# Designing a minibinder against a Paenibacillus DUF2577 domain-containing protein

Target sequence: MLDIIKQASLGAVSNTNPVALAYGTVVLAQPLQIQVEQRLLLTGAALVVVESVMESKAVIEGREILLRRGLEAGDRVLLVRMQGGQSYIVLDRLVDL

Starting binder sequence: SEVADLRRKISMLKFAEQQLRQLIQGVDRLIANTKAALARAGGGRRAAALRAKLRDARIVRARFVYSLESAIRQRRRYERRLRRVLS

Modelled complex:
Amino acid sequence: MLDIIKQASLGAVSNTNPVALAYGTVVLAQPLQIQVEQRLLLTGAALVVVESVMESKAVIEGREILLRRGLEAGDRVLLVRMQGGQSYIVLDRLVDL
Amino acid sequence: SEVADLRRKISMLKFAEQQLRQLIQGVDRLIANTKAALARAGGGRRAAALRAKLRDARIVRARFVYSLESAIRQRRRYERRLRRVLS
Repeated sequence: MLDIIKQASLGAVSNTNPVALAYGTVVLAQPLQIQVEQRLLLTGAALVVVESVMESKAVIEGREILLRRGLEAGDRVLLVRMQGGQSYIVLDRLVDL
Repeated sequence: SEVADLRRKISMLKFAEQQLRQLIQGVDRLIANTKAALARAGGGRRAAALRAKLRDARIVRARFVYSLESAIRQRRRYERRLRRVLS
């Protein structure tokens, strides 16, 4: 899985700049804190999370049904680094790796 | 301000969408190359390895598509909110 993701980041068509991927670990879910490398801790305004990574519930016949769990401490995550290096976007959870 | 925050989030989501589209294109090229190699491989261990790679690439592609669709919906909600705030 990670090898496919790395190849995809380098194989984008007519792209002279590869996708700037980063990998992190959730240290704390609420408030969200993500460790990248040994000394970079991402918090607050440095992060934007795509909703596909967030908890999702539905109400069916008066009951809440969990459709997708949210991020939890220890989760590995795929990030994209914004230009300037100050902000990151959480794209996906790297489960089953 | 709320306007500035919404504009920032919209900009970041547009960047994420662009990056996800590039990742999907990269996976599509990988899938095409793997299919071509599989067609030439005959059978045996190499063909089995190429099929496993193809299966994994399709899974990764599906995850990127799901994330892209989610980012688009999220951005559109912020854009609607921004329009209300500006009206």

The site on this Paenibacillus protein combines an N-terminal helix, hydrophobic strand residues including Leu21, Val48, Val80, Ile89 and Leu91, and the acidic Glu51 and Asp92. The 87-residue binder meets it with two helices, the first making mostly nonpolar contacts and the second adding hydrogen bonds and salt bridges.

All structures and binding changes here are computed, with none measured in the lab. Each trial modifies the reference, meaning the best design so far.

Trial 1. Swapped into the starting design, leucine 23 to phenylalanine and arginine 77 to leucine greatly impair predicted binding. On the first helix, Phe23 keeps most of the leucine's partners, trading target Val19 for Ile5. On the second, Leu77 cannot replace the arginine's salt bridge to target Glu51, a plausible cost.

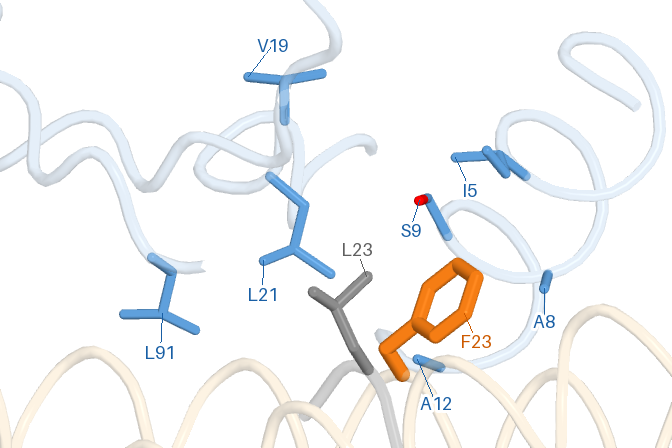
Leucine 23 to phenylalanine, with the old side chain gray, the new one orange, and target residues including Ile5, Ala8, Ser9 and Leu21 blue. Throughout, dashed lines are the polar contacts of just the one model drawn; a bond that most other predictions lack is treated as absent in the text.

Trial 2. Glycine 26 to glutamate with lysine 53 to phenylalanine appears highly detrimental to modelled binding. Glu26 presses against target Ala8, Gly11 and Ala12, which the glycine only grazes, while Phe53 keeps the lysine's contact with target Ile4. Placing a carboxylate against small nonpolar residues may be costly.

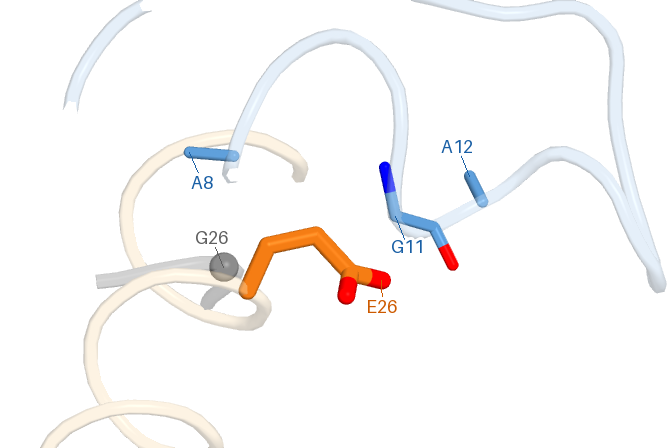
Glycine 26 to glutamate, beside target Ala8, Gly11 and Ala12.

Trial 3. The binder is modified through glutamine 22 to leucine and serine 67 to threonine, and its predicted affinity falls. Position 22 remains peripheral. Thr67 rests against target Leu91 but loses the serine's hydrogen bond to that backbone, perhaps because the added methyl group redirects the hydroxyl.

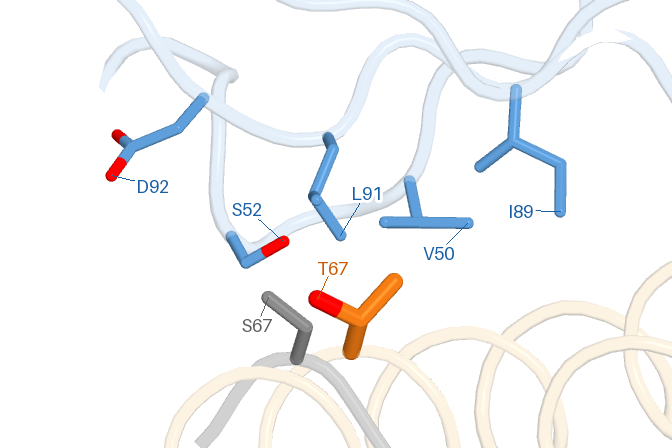
Serine 67 to threonine, near target Leu91 and Asp92.

Trial 4. The variant with glutamine 19 to phenylalanine and arginine 45 to alanine shows better predicted binding. Phe19, on the first helix, keeps the glutamine's contacts with target Val19 and Val80 and adds Ala12, Ala20 and Leu21. An aromatic ring suits this nonpolar patch between helix and strands. Position 45 has no lasting target contact either way, but the substitutions are not tested separately. Both enter the reference.

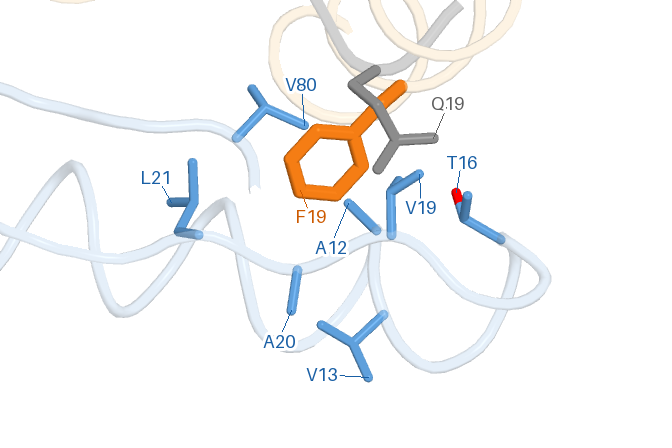
Glutamine 19 to phenylalanine, among target Ala12, Val19, Ala20, Leu21 and Val80.

Trial 5. If methionine 12 to valine and glutamine 22 to valine are introduced, binding is expected to weaken sharply. Binder Met12 spans target Val48, Met82, Ser87 and Ile89, whereas the shorter valine reaches only Val48 and Ile89. Position 22 stays against target Ala12, so lost reach is a reasonable suspect.

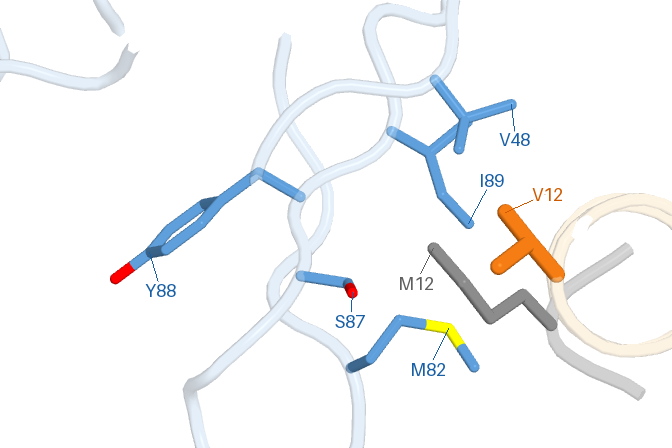
Methionine 12 to valine, with target Val48, Met82, Ser87 and Ile89.

Trial 6. Placed in the reference, methionine 12 to tryptophan and arginine 73 to lysine severely impair computed binding. The variant cannot be positioned reliably, so its contacts are unknown. Binder Arg73 only brushes target Glu51 beforehand, and the rigid indole may not fit where the flexible methionine does.

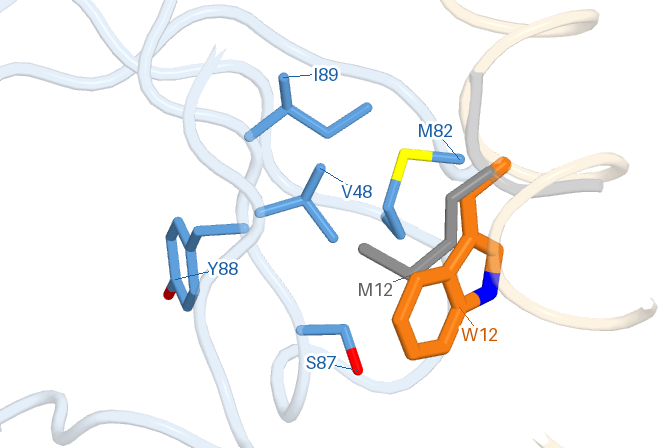
Methionine 12 to tryptophan, with target Val48, Met82, Ser87 and Ile89.

Trial 7. Phenylalanine 15 to leucine with phenylalanine 64 to tyrosine appears inconsequential for predicted binding. Position 15 exchanges a faint touch on target Val19 for packing against Met82, while position 64 loosens its contact with target Ile5. These effects may be small or may cancel. Neither substitution is kept.

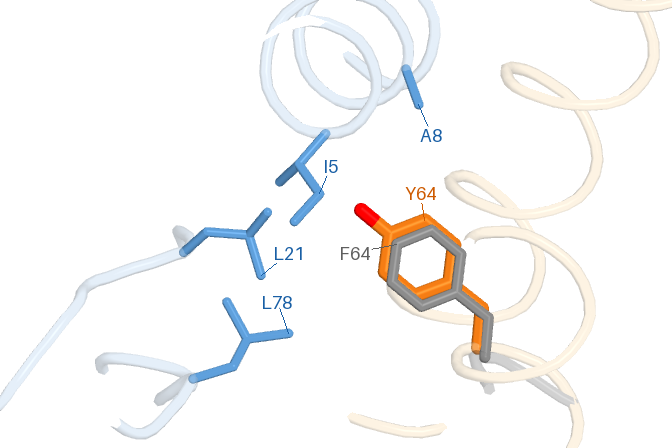
Phenylalanine 64 to tyrosine, near target Ile5, Ala8, Leu21 and Leu78.

Trial 8. The binder receives arginine 8 to valine and lysine 9 to asparagine, and its modelled affinity falls steeply. Val8 loses the arginine's light contact with target Ala45 and Ser87, and position 9 still skims target Val48. Such small contact changes do not explain the drop.

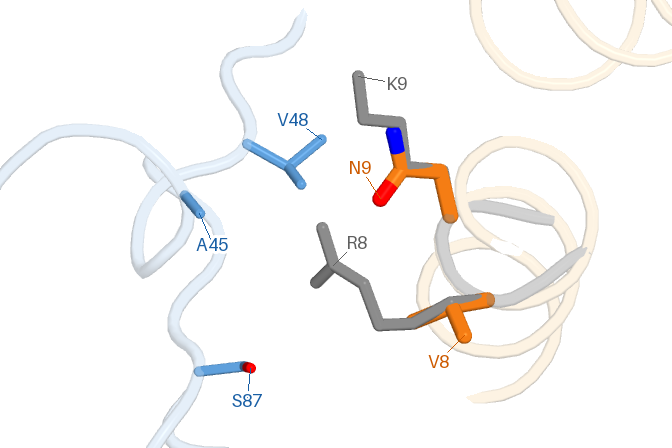
Arginine 8 to valine and lysine 9 to asparagine, near target Ala45, Val48 and Ser87.

Trial 9. The variant with phenylalanine 19 to methionine and arginine 63 to phenylalanine shows much poorer predicted binding. No dependable bound arrangement emerges. The pair removes both the ring lying against target Leu21 and Val80 and the charge paired with target Asp92, and either loss could matter.

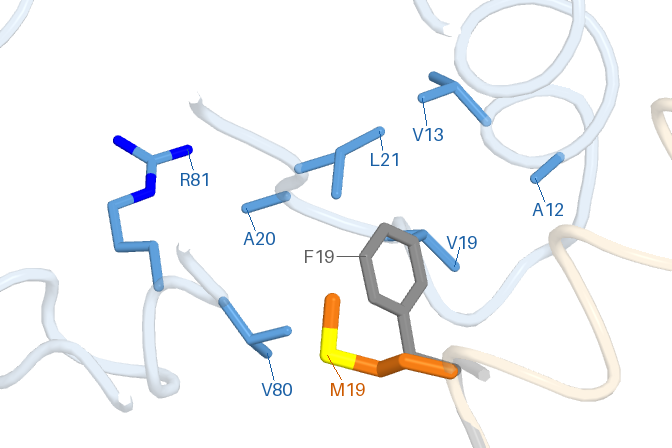
Phenylalanine 19 to methionine, among target Ala12, Val19, Ala20, Leu21 and Val80.

Trial 10. If methionine 12 to serine and serine 67 to tyrosine are introduced, binding is predicted to weaken. Ser12 keeps target Met82 and hydrogen bonds to Ser87, but gives up Val48 and Ile89. Tyr67 reaches further than the serine, lying against target Leu78 and Leu91 and hydrogen bonding to Asp92, which loses its salt bridge with binder Arg63. The new hydrogen bonds apparently do not repay the losses.

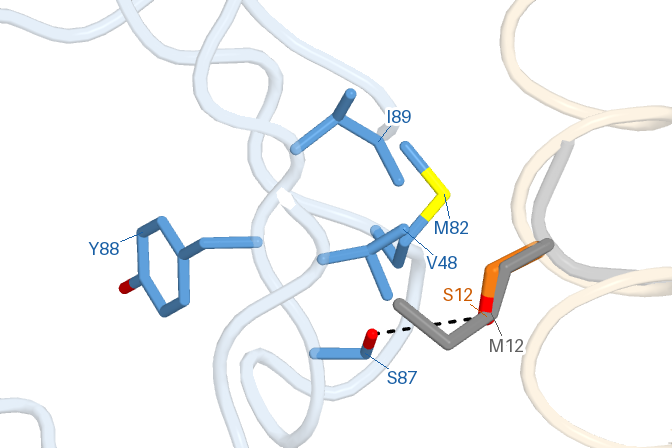
Methionine 12 to serine, with target Val48, Met82, Ser87 and Ile89.

Trial 11. Swapped into the reference, leucine 23 to lysine and arginine 77 to proline strongly impair predicted binding. The binder's placement becomes uncertain. Lysine brings a charge to where leucine meets target Ala8, Ser9, Ala12 and Leu21, while proline cannot pair with target Glu51 and may distort the second helix.

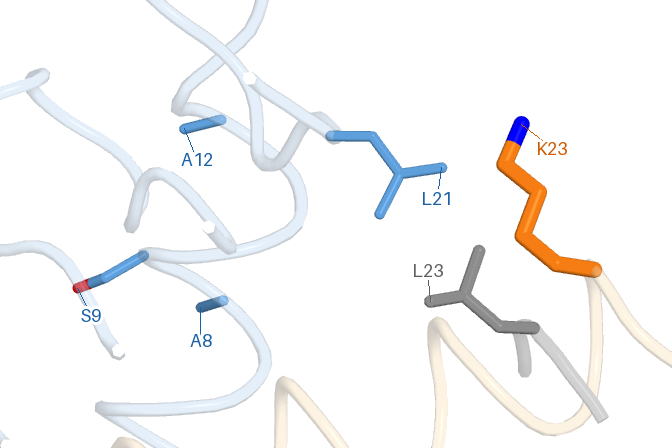
Leucine 23 to lysine, beside target Ala8, Ser9, Ala12 and Leu21.

Trial 12. Arginine 63 to tyrosine with glutamine 74 to phenylalanine appears very detrimental to computed binding. There is no trustworthy complex to inspect. Tyrosine cannot reproduce the arginine's salt bridge to target Asp92, and phenylalanine may be ill suited to the spot where glutamine lightly meets target Val49 and Glu51.

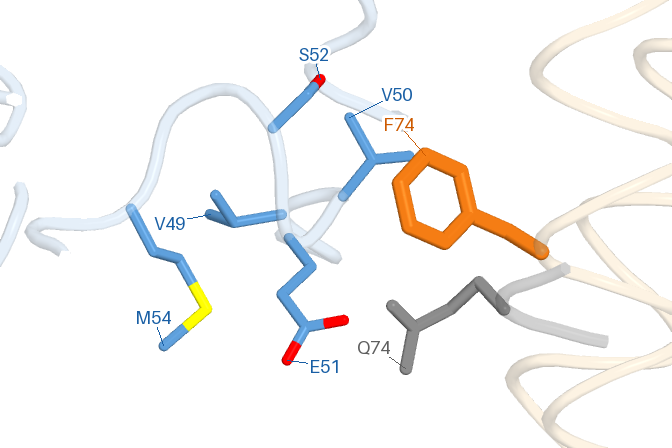
Glutamine 74 to phenylalanine, near target Val49, Val50 and Glu51.

Trial 13. The binder is altered by alanine 57 to isoleucine and serine 70 to leucine, and its predicted affinity drops sharply. In the reference, Ala57 sits against target Ile4 and Ser70 skirts target Val50, Glu51 and Ser52. Larger side chains may crowd these spots, though the variant's position is too uncertain to confirm this.

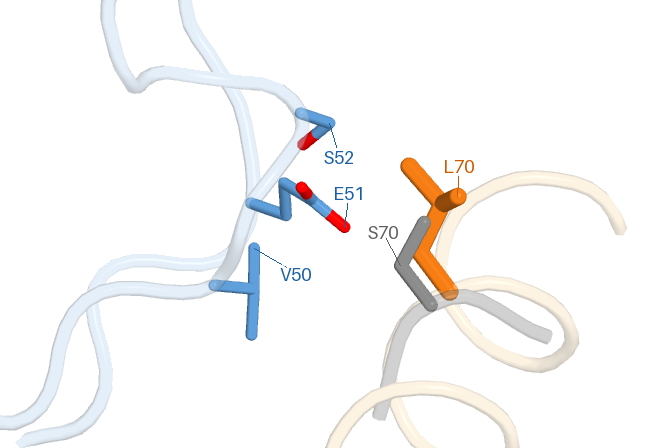
Serine 70 to leucine, beside target Val50, Glu51 and Ser52.

Trial 14. The variant with aspartate 56 to lysine and arginine 84 to glutamate shows much better predicted binding. On the second helix, Asp56 touches target Met1, whereas Lys56 lies against target Ile4 and Leu97, plausibly using its longer hydrocarbon stem. Elsewhere, binder Arg8 gains a hydrogen bond to the backbone of target Ala45, and binder Phe15 and Ala16 pick up target Val80 and Ile89, although binder Phe19 and Leu23 shed some packing. Position 84 has no persistent contact before or after, but its charge reversal could still contribute. Both substitutions join the reference.

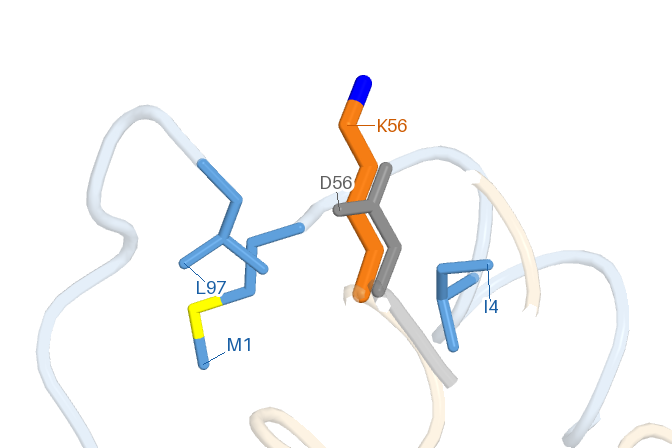
Aspartate 56 to lysine, with target Met1, Ile4 and Leu97.

Trial 15. If leucine 20 to tryptophan and lysine 53 to leucine are introduced, binding is expected to weaken greatly. Trp20 retains target Leu91 and adds Asp92, while Leu53 forfeits the lysine's hydrogen bond to target Gln7. Binder Val27, Ala57 and Phe64 also lose contacts, suggesting a disturbed fit across both helices.

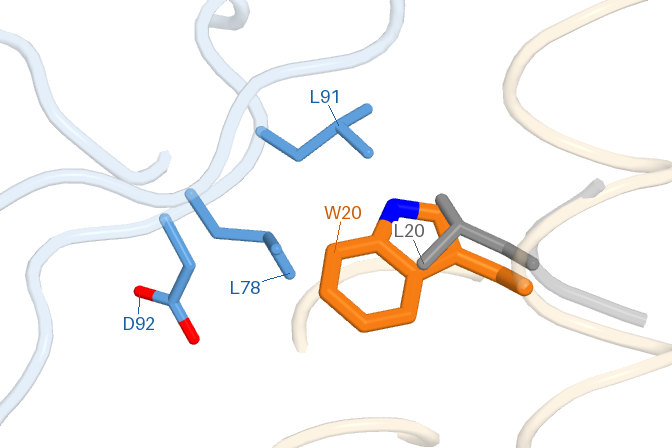
Leucine 20 to tryptophan, near target Leu78, Leu91 and Asp92.

Trial 16. Made in the reference, leucine 20 to arginine and leucine 23 to isoleucine severely impair modelled binding. Arg20 stays against target Leu91 and hydrogen bonds to its backbone, but binder Ser67 loses its own bond there. Ile23 keeps target Ser9 and adds Ala8. Partly burying the arginine's charge may outweigh these gains.

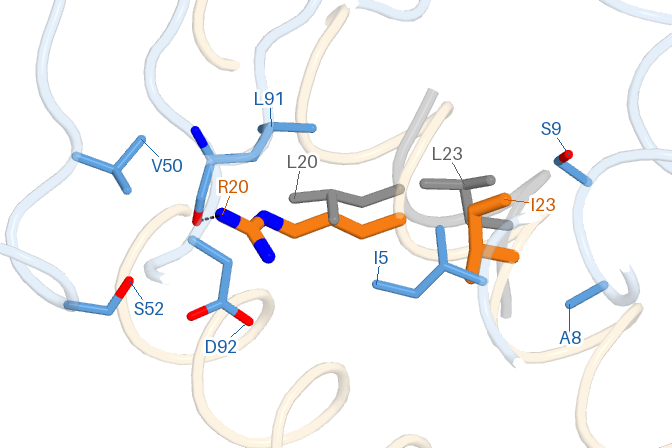
Leucine 20 to arginine and leucine 23 to isoleucine, with target Ala8, Ser9 and Leu91.

Trial 17. Leucine 20 to tyrosine with alanine 57 to leucine appears detrimental to predicted binding. Tyr20 keeps target Leu91, bonds to its backbone and also reaches Val50. Position 57 stays on target Ile4, but binder Leu30 loses that residue and binder Lys53 loses its bond to target Gln7. The added bulk may shift the binder along the target helix.

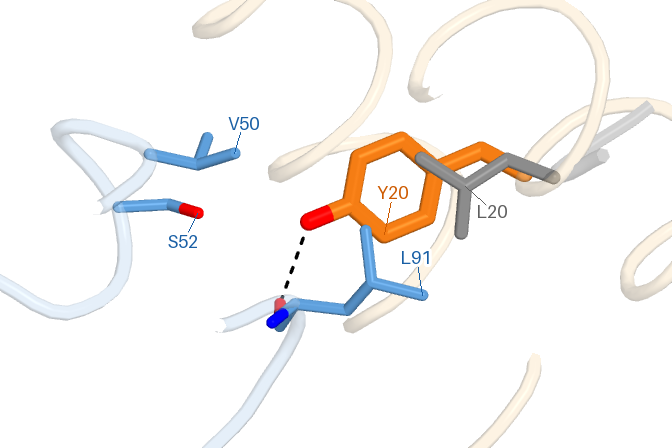
Leucine 20 to tyrosine, near target Val50, Ser52 and Leu91.

The best design overall comes from trial 14 and is predicted to bind far better than the start. It carries glutamine 19 to phenylalanine, arginine 45 to alanine, aspartate 56 to lysine and arginine 84 to glutamate.

Final binder sequence: SEVADLRRKISMLKFAEQFLRQLIQGVDRLIANTKAALARAGGGARAAALRAKLRKARIVRARFVYSLESAIRQRRRYERRLREVLS

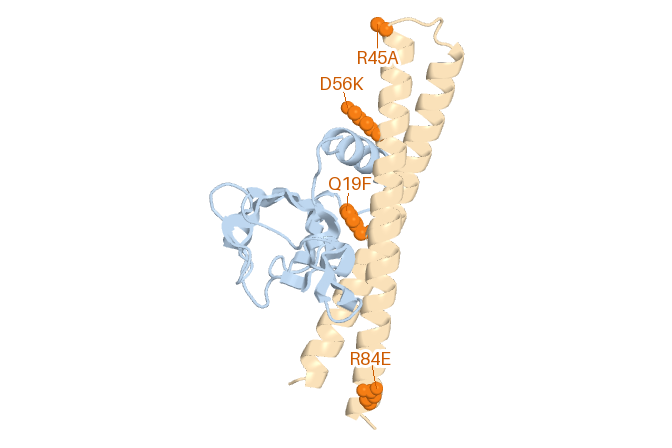
The final complex, with the target pale blue, the binder pale orange and the side chains that differ from the start as orange spheres.

Because the substitutions come in pairs, preferences at single positions are inferences. On the binder's first helix, the predictions favor well-fitted nonpolar side chains: a flexible methionine at 12 spanning target Val48, Met82 and Ile89, an aromatic ring at 19 against target Leu21 and Val80, and leucines at 20 and 23.

On the second helix, they favor lysine at 56 and a small alanine at 57 against target Ile4, with arginines at 63 and 77 pairing with target Asp92 and Glu51. Binder Lys53 bonds to target Gln7, while binder Ser67, Ser70 and Gln74 supply hydrogen bonds to the target backbone. The predictions argue against removing these polar links, putting charges at binder positions 20, 23 or 26, shrinking or enlarging residue 12, or adding bulk at 20, 57, 67 or 70, even when the larger side chain makes new contacts.